# Recognition of YozA by an antibody Fv

The target is YozA from Chloroflexota: MMVKEEVNPNLSFEDAERMATTFKGLADPTRLKILAVLLQGDACVSELAERVQISQSAVSHQLRLLRHLRFVSARREGQQIIYHIDDEHIEDLFMQAYAHGKHMESVAEER

The starting Fv, numbered sequentially along each chain: VH: EVQLQESGPSLVKPSQTLSLTCSVTGDVSRYSDWSWIRKFPGNKLEYMGYIDSDGDAVYHPSLKSRISITRDTSKNQHYLQLSSVTTEDTATYYCANRYLSYWGEGTLVTVSA VL: DIVLTQSPATLSVTPGDSVSLSCRASQSVSIFLHWYQQKSHESPRLLIKYATILVSGIPSRFSGSGSGTDFTLSINSVETEDFGMYFCQQSYTSHWTFGGGTKLEIK

Backbone model:
Amino acid sequence: MMVKEEVNPNLSFEDAERMATTFKGLADPTRLKILAVLLQGDACVSELAERVQISQSAVSHQLRLLRHLRFVSARREGQQIIYHIDDEHIEDLFMQAYAHGKHMESVAEER
Amino acid sequence: EVQLQESGPSLVKPSQTLSLTCSVTGDVSRYSDWSWIRKFPGNKLEYMGYIDSDGDAVYHPSLKSRISITRDTSKNQHYLQLSSVTTEDTATYYCANRYLSYWGEGTLVTVSA
Amino acid sequence: DIVLTQSPATLSVTPGDSVSLSCRASQSVSIFLHWYQQKSHESPRLLIKYATILVSGIPSRFSGSGSGTDFTLSINSVETEDFGMYFCQQSYTSHWTFGGGTKLEIK
Repeated sequence: MMVKEEVNPNLSFEDAERMATTFKGLADPTRLKILAVLLQGDACVSELAERVQISQSAVSHQLRLLRHLRFVSARREGQQIIYHIDDEHIEDLFMQAYAHGKHMESVAEER
Repeated sequence: EVQLQESGPSLVKPSQTLSLTCSVTGDVSRYSDWSWIRKFPGNKLEYMGYIDSDGDAVYHPSLKSRISITRDTSKNQHYLQLSSVTTEDTATYYCANRYLSYWGEGTLVTVSA
Repeated sequence: DIVLTQSPATLSVTPGDSVSLSCRASQSVSIFLHWYQQKSHESPRLLIKYATILVSGIPSRFSGSGSGTDFTLSINSVETEDFGMYFCQQSYTSHWTFGGGTKLEIK
């Protein structure tokens, strides 16, 4: 098995489309808030609704999209459905964006 | 959750190749990238590298001439080979997921003449 | 490589004490610093990820703080099961590195 270099500098259109879909999936404040809660621990719909401050139906809607994108998955624990981040690459990408955002906030407030 | 278990010889002679297997069970579909780490006598940890879902590996530069990480997805196993070992490669070897939230039990490999 | 310097090398405490363990990076690692516990004859266990995020299932007496180059792991009211080694690890560069560890031992 050959060792691959980092990012291929000749990004294919198909790879670019997949990356764009990933970024579009993350480009929503409500979905980011849901991911932020899941980053700290698995959660059910009612817990997410409480923590994100939206209705349970709105959370369920967003979770369906996040599951379709394979950002989250669900498991059954007794009578509850528990959601978790399914892709540790998404976790890392979220944390990179978060770190960038905090940097920009600090720069703006130092004046 | 996943469980990881290292296996392989515990004693290797200098100049030989150290070969280890990591077997993964549990919710294997949640994790796609796998790491190898070693702990030397004296509690020094070294990240050796990882292998991604495409079978492409990334290695610590100090090891890249001697290390090979491969995988067999159908067996839920990944493998470490470290060639031309010396006594300085004596360590406990761990496998883990890429971001190190799950670790195997570790296996002590002694390199001795 | 980014060098992570942990201090003190050994910390002797009585159960119930509150302690802080230091990890200093040779250059900024932003928030990409993680903490592990390793007890005798056990594998490392992730405690804190991304400097401040407590891993699910880890007791709330553990907390992390810092960013950039200076990081702290705090244990509020040490319990007997907390004794062991503690390591920091950075994931900021492609060459992940660990600190040399702090041994937390009973006084």

All structures and binding effects described here are computed estimates that only experiments could confirm.

## The loops facing target residues 84 to 99

Step 1 applies heavy-chain D33Y + light-chain Y50W to the starting design, the first template. The modelled interaction gets much weaker. In the template, heavy-chain D33 hydrogen-bonds to target H89, and light-chain Y50 rests against target E91 and M95. Both replacements add bulk and may crowd these sites, but the variant cannot be placed reliably enough to tell.

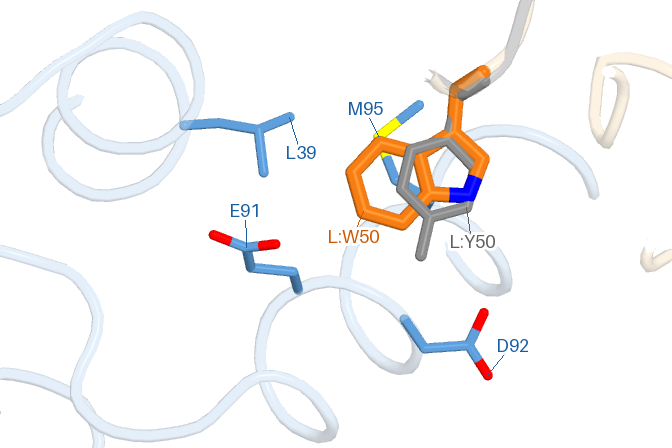
Light-chain Y50W near target L39, E91, D92 and M95, with the old side chain gray, the new one orange and target residues blue. These views use one predicted model apiece and draw its polar contacts as dashes; the text counts only contacts that most of the models share.

Step 2, heavy-chain R30Y + heavy-chain S32N + light-chain S30T, weakens the modelled interaction. Heavy-chain R30 hydrogen-bonds to target H84, whereas the tyrosine lies along target I85 to E88 in a shifted pose. Heavy-chain N32 loses the serine's faint contact with target H89, and light-chain T30 still grazes target A99. Losing the arginine may matter, though its effect is not isolated.

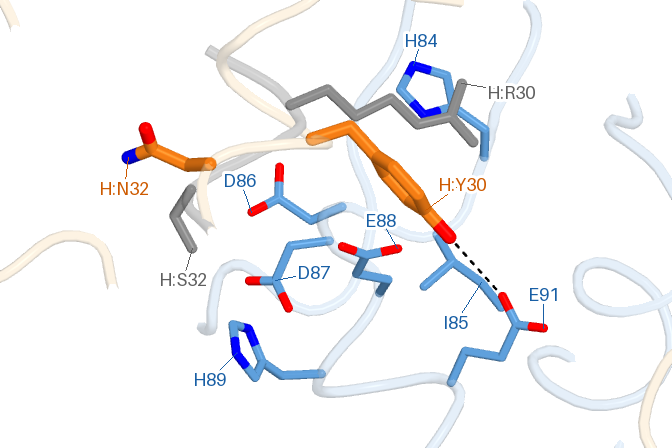
Heavy-chain R30Y + S32N beside target H84 to H89 and E91.

With heavy-chain Y31R + heavy-chain R98L + light-chain S30K in step 3, the modelled interaction becomes far weaker. Leucine cannot reproduce the side-chain hydrogen bonding of heavy-chain R98, a partner of target H89. The other replacements add positive charge where the template only brushes target E88 and A99. No dependable pose emerges to distinguish these effects.

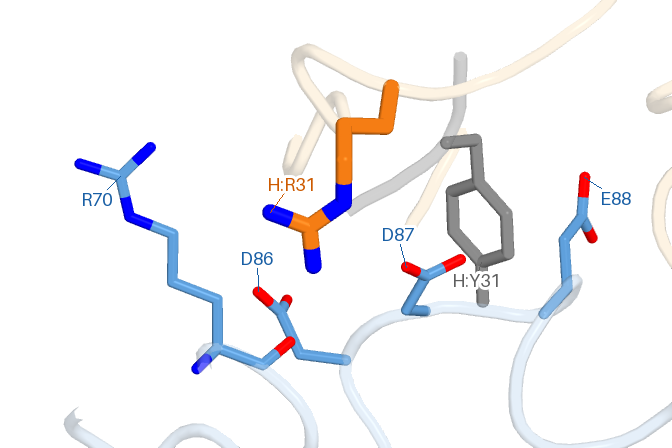
Heavy-chain Y31R, laid onto the template's pose, near target R70, D86, D87 and E88.

Step 4 pairs heavy-chain R98V + light-chain Y50E, and the modelled interaction is again much weaker. Valine has no polar group for target H89, while glutamate brings a negative charge to the site where a ring met target E91 and M95. Repulsion from E91 is plausible, although the variant's position is uncertain.

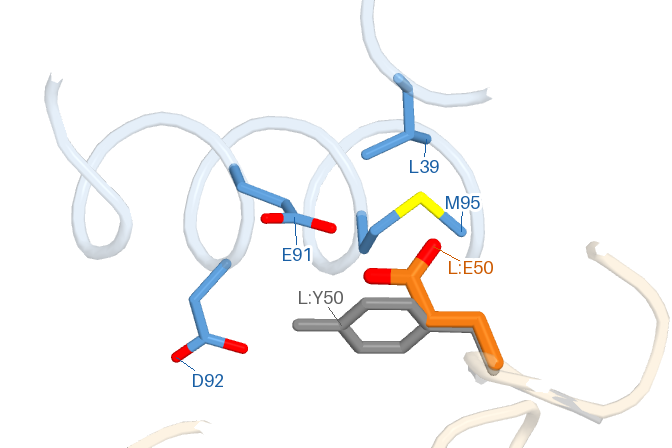
Light-chain Y50E, laid onto the template's pose, near target L39, E91, D92 and M95.

Heavy-chain Y99Q + light-chain Y50F, step 5, gives a weaker modelled interaction. Heavy-chain Y99 lies against target E88 and D92. In a shifted pose, the glutamine stays beside E88, bonds to it through the backbone and hydrogen-bonds to D92. Light-chain F50 retains contact with target E91 and M95. New hydrogen bonds need not bring a net gain, perhaps because polar groups must shed water to form them.

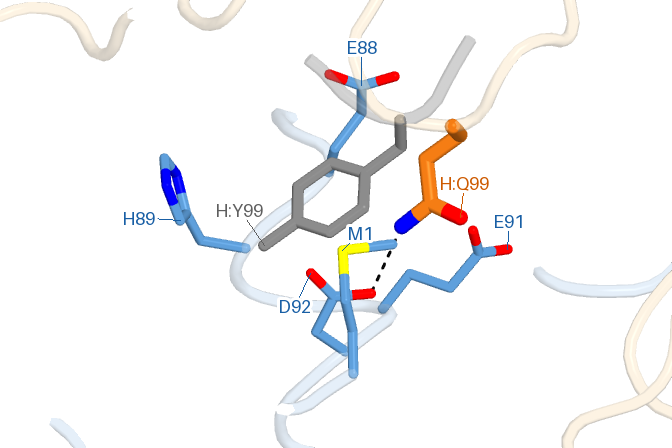
Heavy-chain Y99Q with target M1, E88, H89, E91 and D92.

## Around target D86, E88 and H89

In step 6, heavy-chain D33T + light-chain S30G + light-chain L54F makes the modelled interaction much weaker. Threonine removes the carboxylate that bonds to target H89, while the light-chain replacements alter marginal contacts with target A99 and Q40. The missing acid is a reasonable suspect, but there is no trustworthy pose to check.

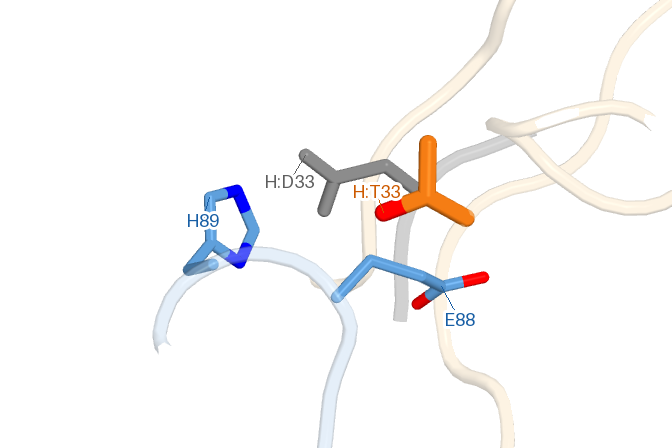
Heavy-chain D33T beside target E88 and H89.

Step 7 introduces heavy-chain D33E + heavy-chain Y59N + light-chain T93N, and the modelled interaction gets stronger. Glutamate keeps both the charge and the hydrogen bond to target H89, with a longer reach. The other two positions have no lasting target contact before or after. Elsewhere, light-chain Y50 gains contact with target D92, heavy-chain R30 leaves target H84, and heavy-chain R98 loses its bond to target H89. The longer acid may suit the histidine better, but cannot take sole credit. All three replacements enter the template.

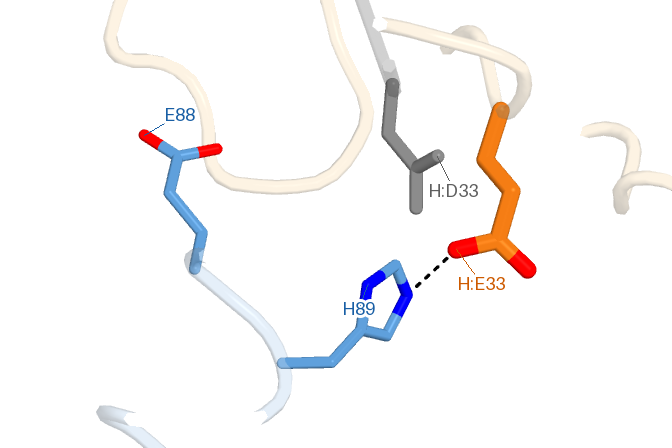
Heavy-chain D33E beside target E88 and H89.

Heavy-chain Y31A + S101G follows in step 8 and leaves the modelled interaction far weaker. Both positions let go of target E88, which the tyrosine had skimmed and the serine had hydrogen-bonded. Heavy-chain R30 switches its salt bridge from target D86 to D42, and light-chain I31 and Y50 lose contact with target M95 and D92, respectively. Trimming both side chains may leave the loops less well supported.

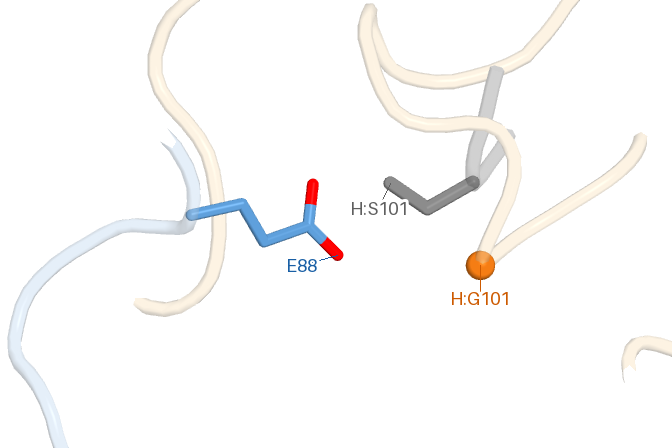
Heavy-chain S101G beside target E88.

Step 9, heavy-chain R30H + heavy-chain Y99W + light-chain S30D, also weakens the modelled interaction greatly. Histidine trades the arginine's salt bridge with target D86 for hydrogen bonds to target S73 and D86. Tryptophan keeps target E88 and D92 but loses H89, and the aspartate remains at the fringe of target A99. A lost charge pair and an oversized ring could both contribute.

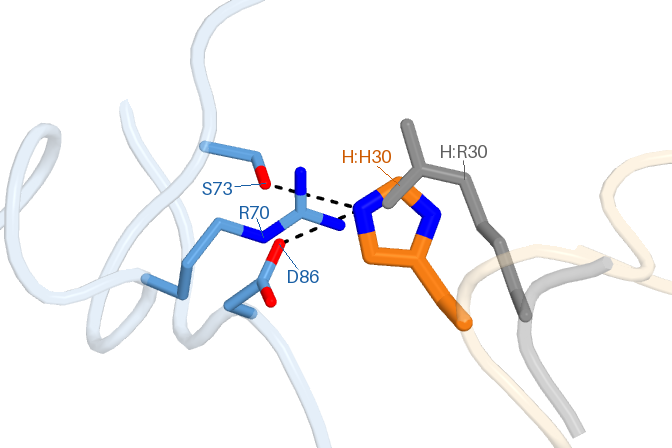
Heavy-chain R30H with target R70, S73 and D86.

## The target's helical face and N-terminus

After heavy-chain E33V + light-chain S94I in step 10, the modelled interaction is much weaker. Valine cannot make the glutamate's hydrogen bond to target H89, and isoleucine displaces a serine that just reaches target E5. The pose is unresolved, as with tyrosine and threonine at heavy-chain 33. This pattern suggests a need for an acid there, although each variant carries other replacements.

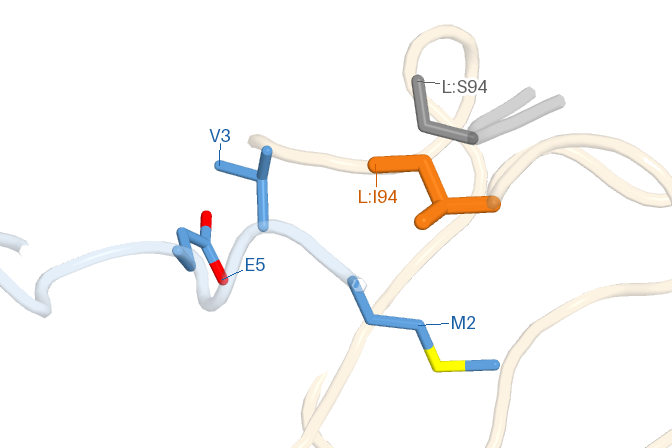
Light-chain S94I near target M2, V3 and E5.

Step 11 combines heavy-chain S101T + light-chain Y50F. The modelled interaction weakens sharply. In the template, the serine hydrogen-bonds to target E88, and the tyrosine bonds to target D92 while leaning on M95. Phenylalanine lacks the hydroxyl, and threonine adds a branch that may fit poorly. With no credible placement of the variant, both explanations remain tentative.

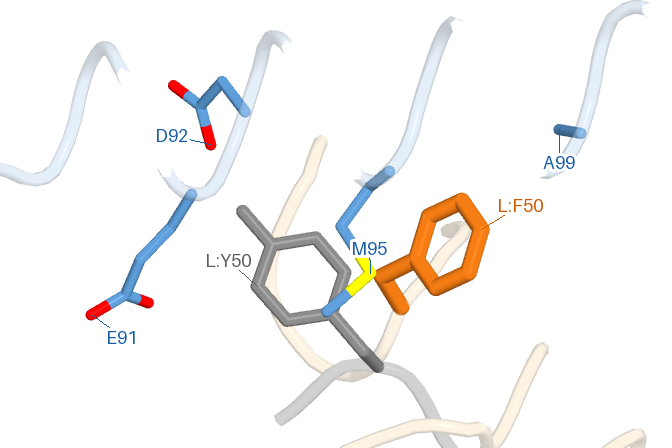
Light-chain Y50F near target E91, D92, M95 and A99.

Heavy-chain A57G + light-chain I31L, step 12, leaves the modelled interaction essentially unchanged, and the template is retained. Heavy-chain 57 makes no stable contact either way, while leucine adds target Y98 to the existing contact with M95. Heavy-chain Y31 and E33 settle against target E88 and H89, but heavy-chain S101 loses its bond to E88 and light-chain Y50 no longer rests on target D92. Gains may offset losses, and the lost contacts alone seem insufficient to explain steps 8 and 11.

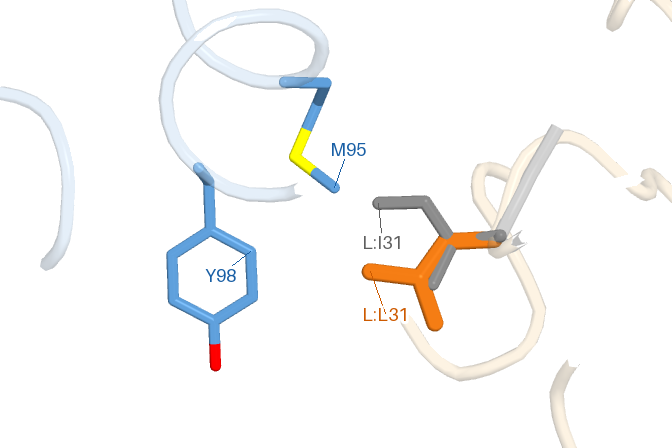
Light-chain I31L beside target M95 and Y98.

## Around target R75, E91 and Q40

Step 13 brings heavy-chain D27M + Y99L and strengthens the modelled interaction. Methionine reaches target R75, whereas the aspartate had no steady partner. As the pose shifts, leucine sits against target E88 and E91 instead of the tyrosine's E88, H89 and D92, and its backbone bonds to E88. Glutamine made that bond too, so any advantage of leucine more likely lies in its shape and nonpolar surface.

Heavy-chain R30 also moves from target D86 to D42 and H84, heavy-chain S101 loses its bond to target E88, and light-chain I31 leaves target M95. Both replacements join the template, their separate contributions unknown.

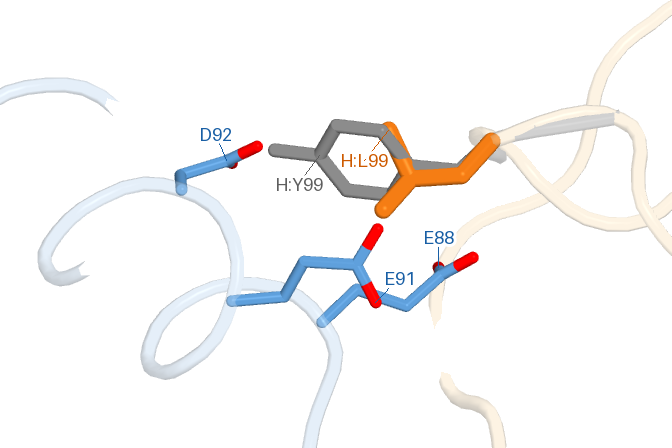
Heavy-chain Y99L with target E88, E91 and D92, the old binder laid onto the new pose.

With light-chain L54S + V55I in step 14, the modelled interaction grows stronger. Serine comes just within reach of target Q40, where leucine had no persistent contact, and isoleucine grazes Q40 as valine did. These slight contacts do not explain the gain. The pair is carried into the template.

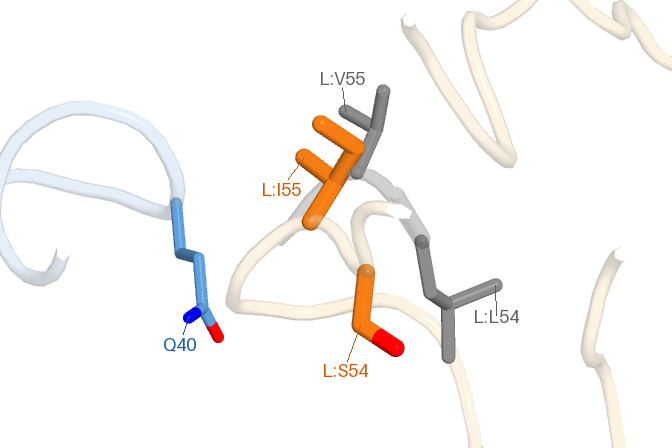
Light-chain L54S + V55I beside target Q40.

Step 15, heavy-chain V58A + light-chain F32Y + light-chain S56D, yields a weaker modelled interaction. Alanine gives up the valine's contacts with target M2 and K4. Tyrosine hydrogen-bonds to target Q96 and keeps A99, but loses the phenylalanine's close fit against M95 and Q96. Aspartate preserves the backbone pairing with target Q40, loses the serine's additional bond to it and gains a salt bridge to target R51. The lost nonpolar contact may outweigh the polar gains.

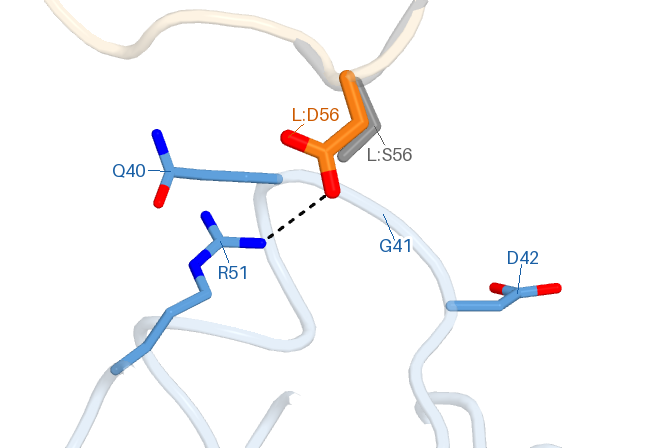
Light-chain S56D with target Q40, G41, D42 and R51.

## The whole interface

The best design combines heavy-chain D27M + D33E + Y59N + Y99L with light-chain L54S + V55I + T93N, and its modelled interaction is much stronger than that of the starting design.

Its sequence: VH: EVQLQESGPSLVKPSQTLSLTCSVTGMVSRYSEWSWIRKFPGNKLEYMGYIDSDGDAVNHPSLKSRISITRDTSKNQHYLQLSSVTTEDTATYYCANRLLSYWGEGTLVTVSA VL: DIVLTQSPATLSVTPGDSVSLSCRASQSVSIFLHWYQQKSHESPRLLIKYATISISGIPSRFSGSGSGTDFTLSINSVETEDFGMYFCQQSYNSHWTFGGGTKLEIK

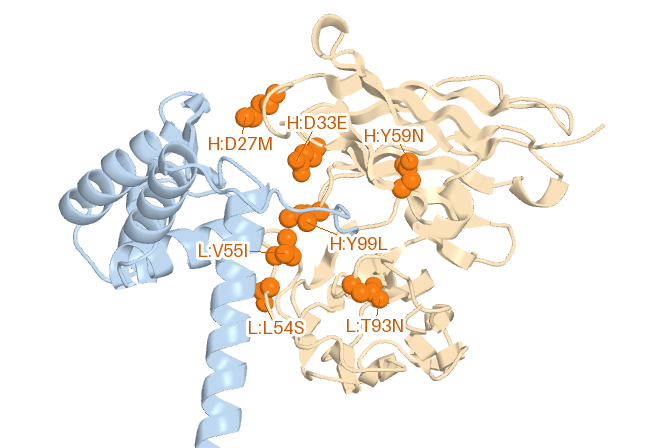
The final complex, with the target pale blue, the binder pale orange and side chains that differ from the start as orange spheres.

In the heavy chain, the predictions favor an acid at 33 for target H89, leucine at 99 against target E88 and E91, and methionine at 27 beside target R75. They favor keeping heavy-chain R30 for target D42 and H84, and heavy-chain Y31, N97 and R98 around target E88, with R98 also forming a salt bridge to target D92. Heavy-chain V58 offers a nonpolar surface to target M2 and K4.

In the light chain, the favored arrangement sets I31, F32, Y50 and I53 over the hydrophobic patch of target M95, Y98 and A99. Light-chain K49 and Y50 supply a charge and a hydrogen bond to target E91, and light-chain S56 pairs with the backbone of target Q40.

The predictions disfavor removing the acid at heavy-chain 33, replacing heavy-chain R30, R98 or S101 or light-chain Y50, and trading nonpolar contact for extra polar bonds. Because every step combines replacements, each single-position preference remains an inference.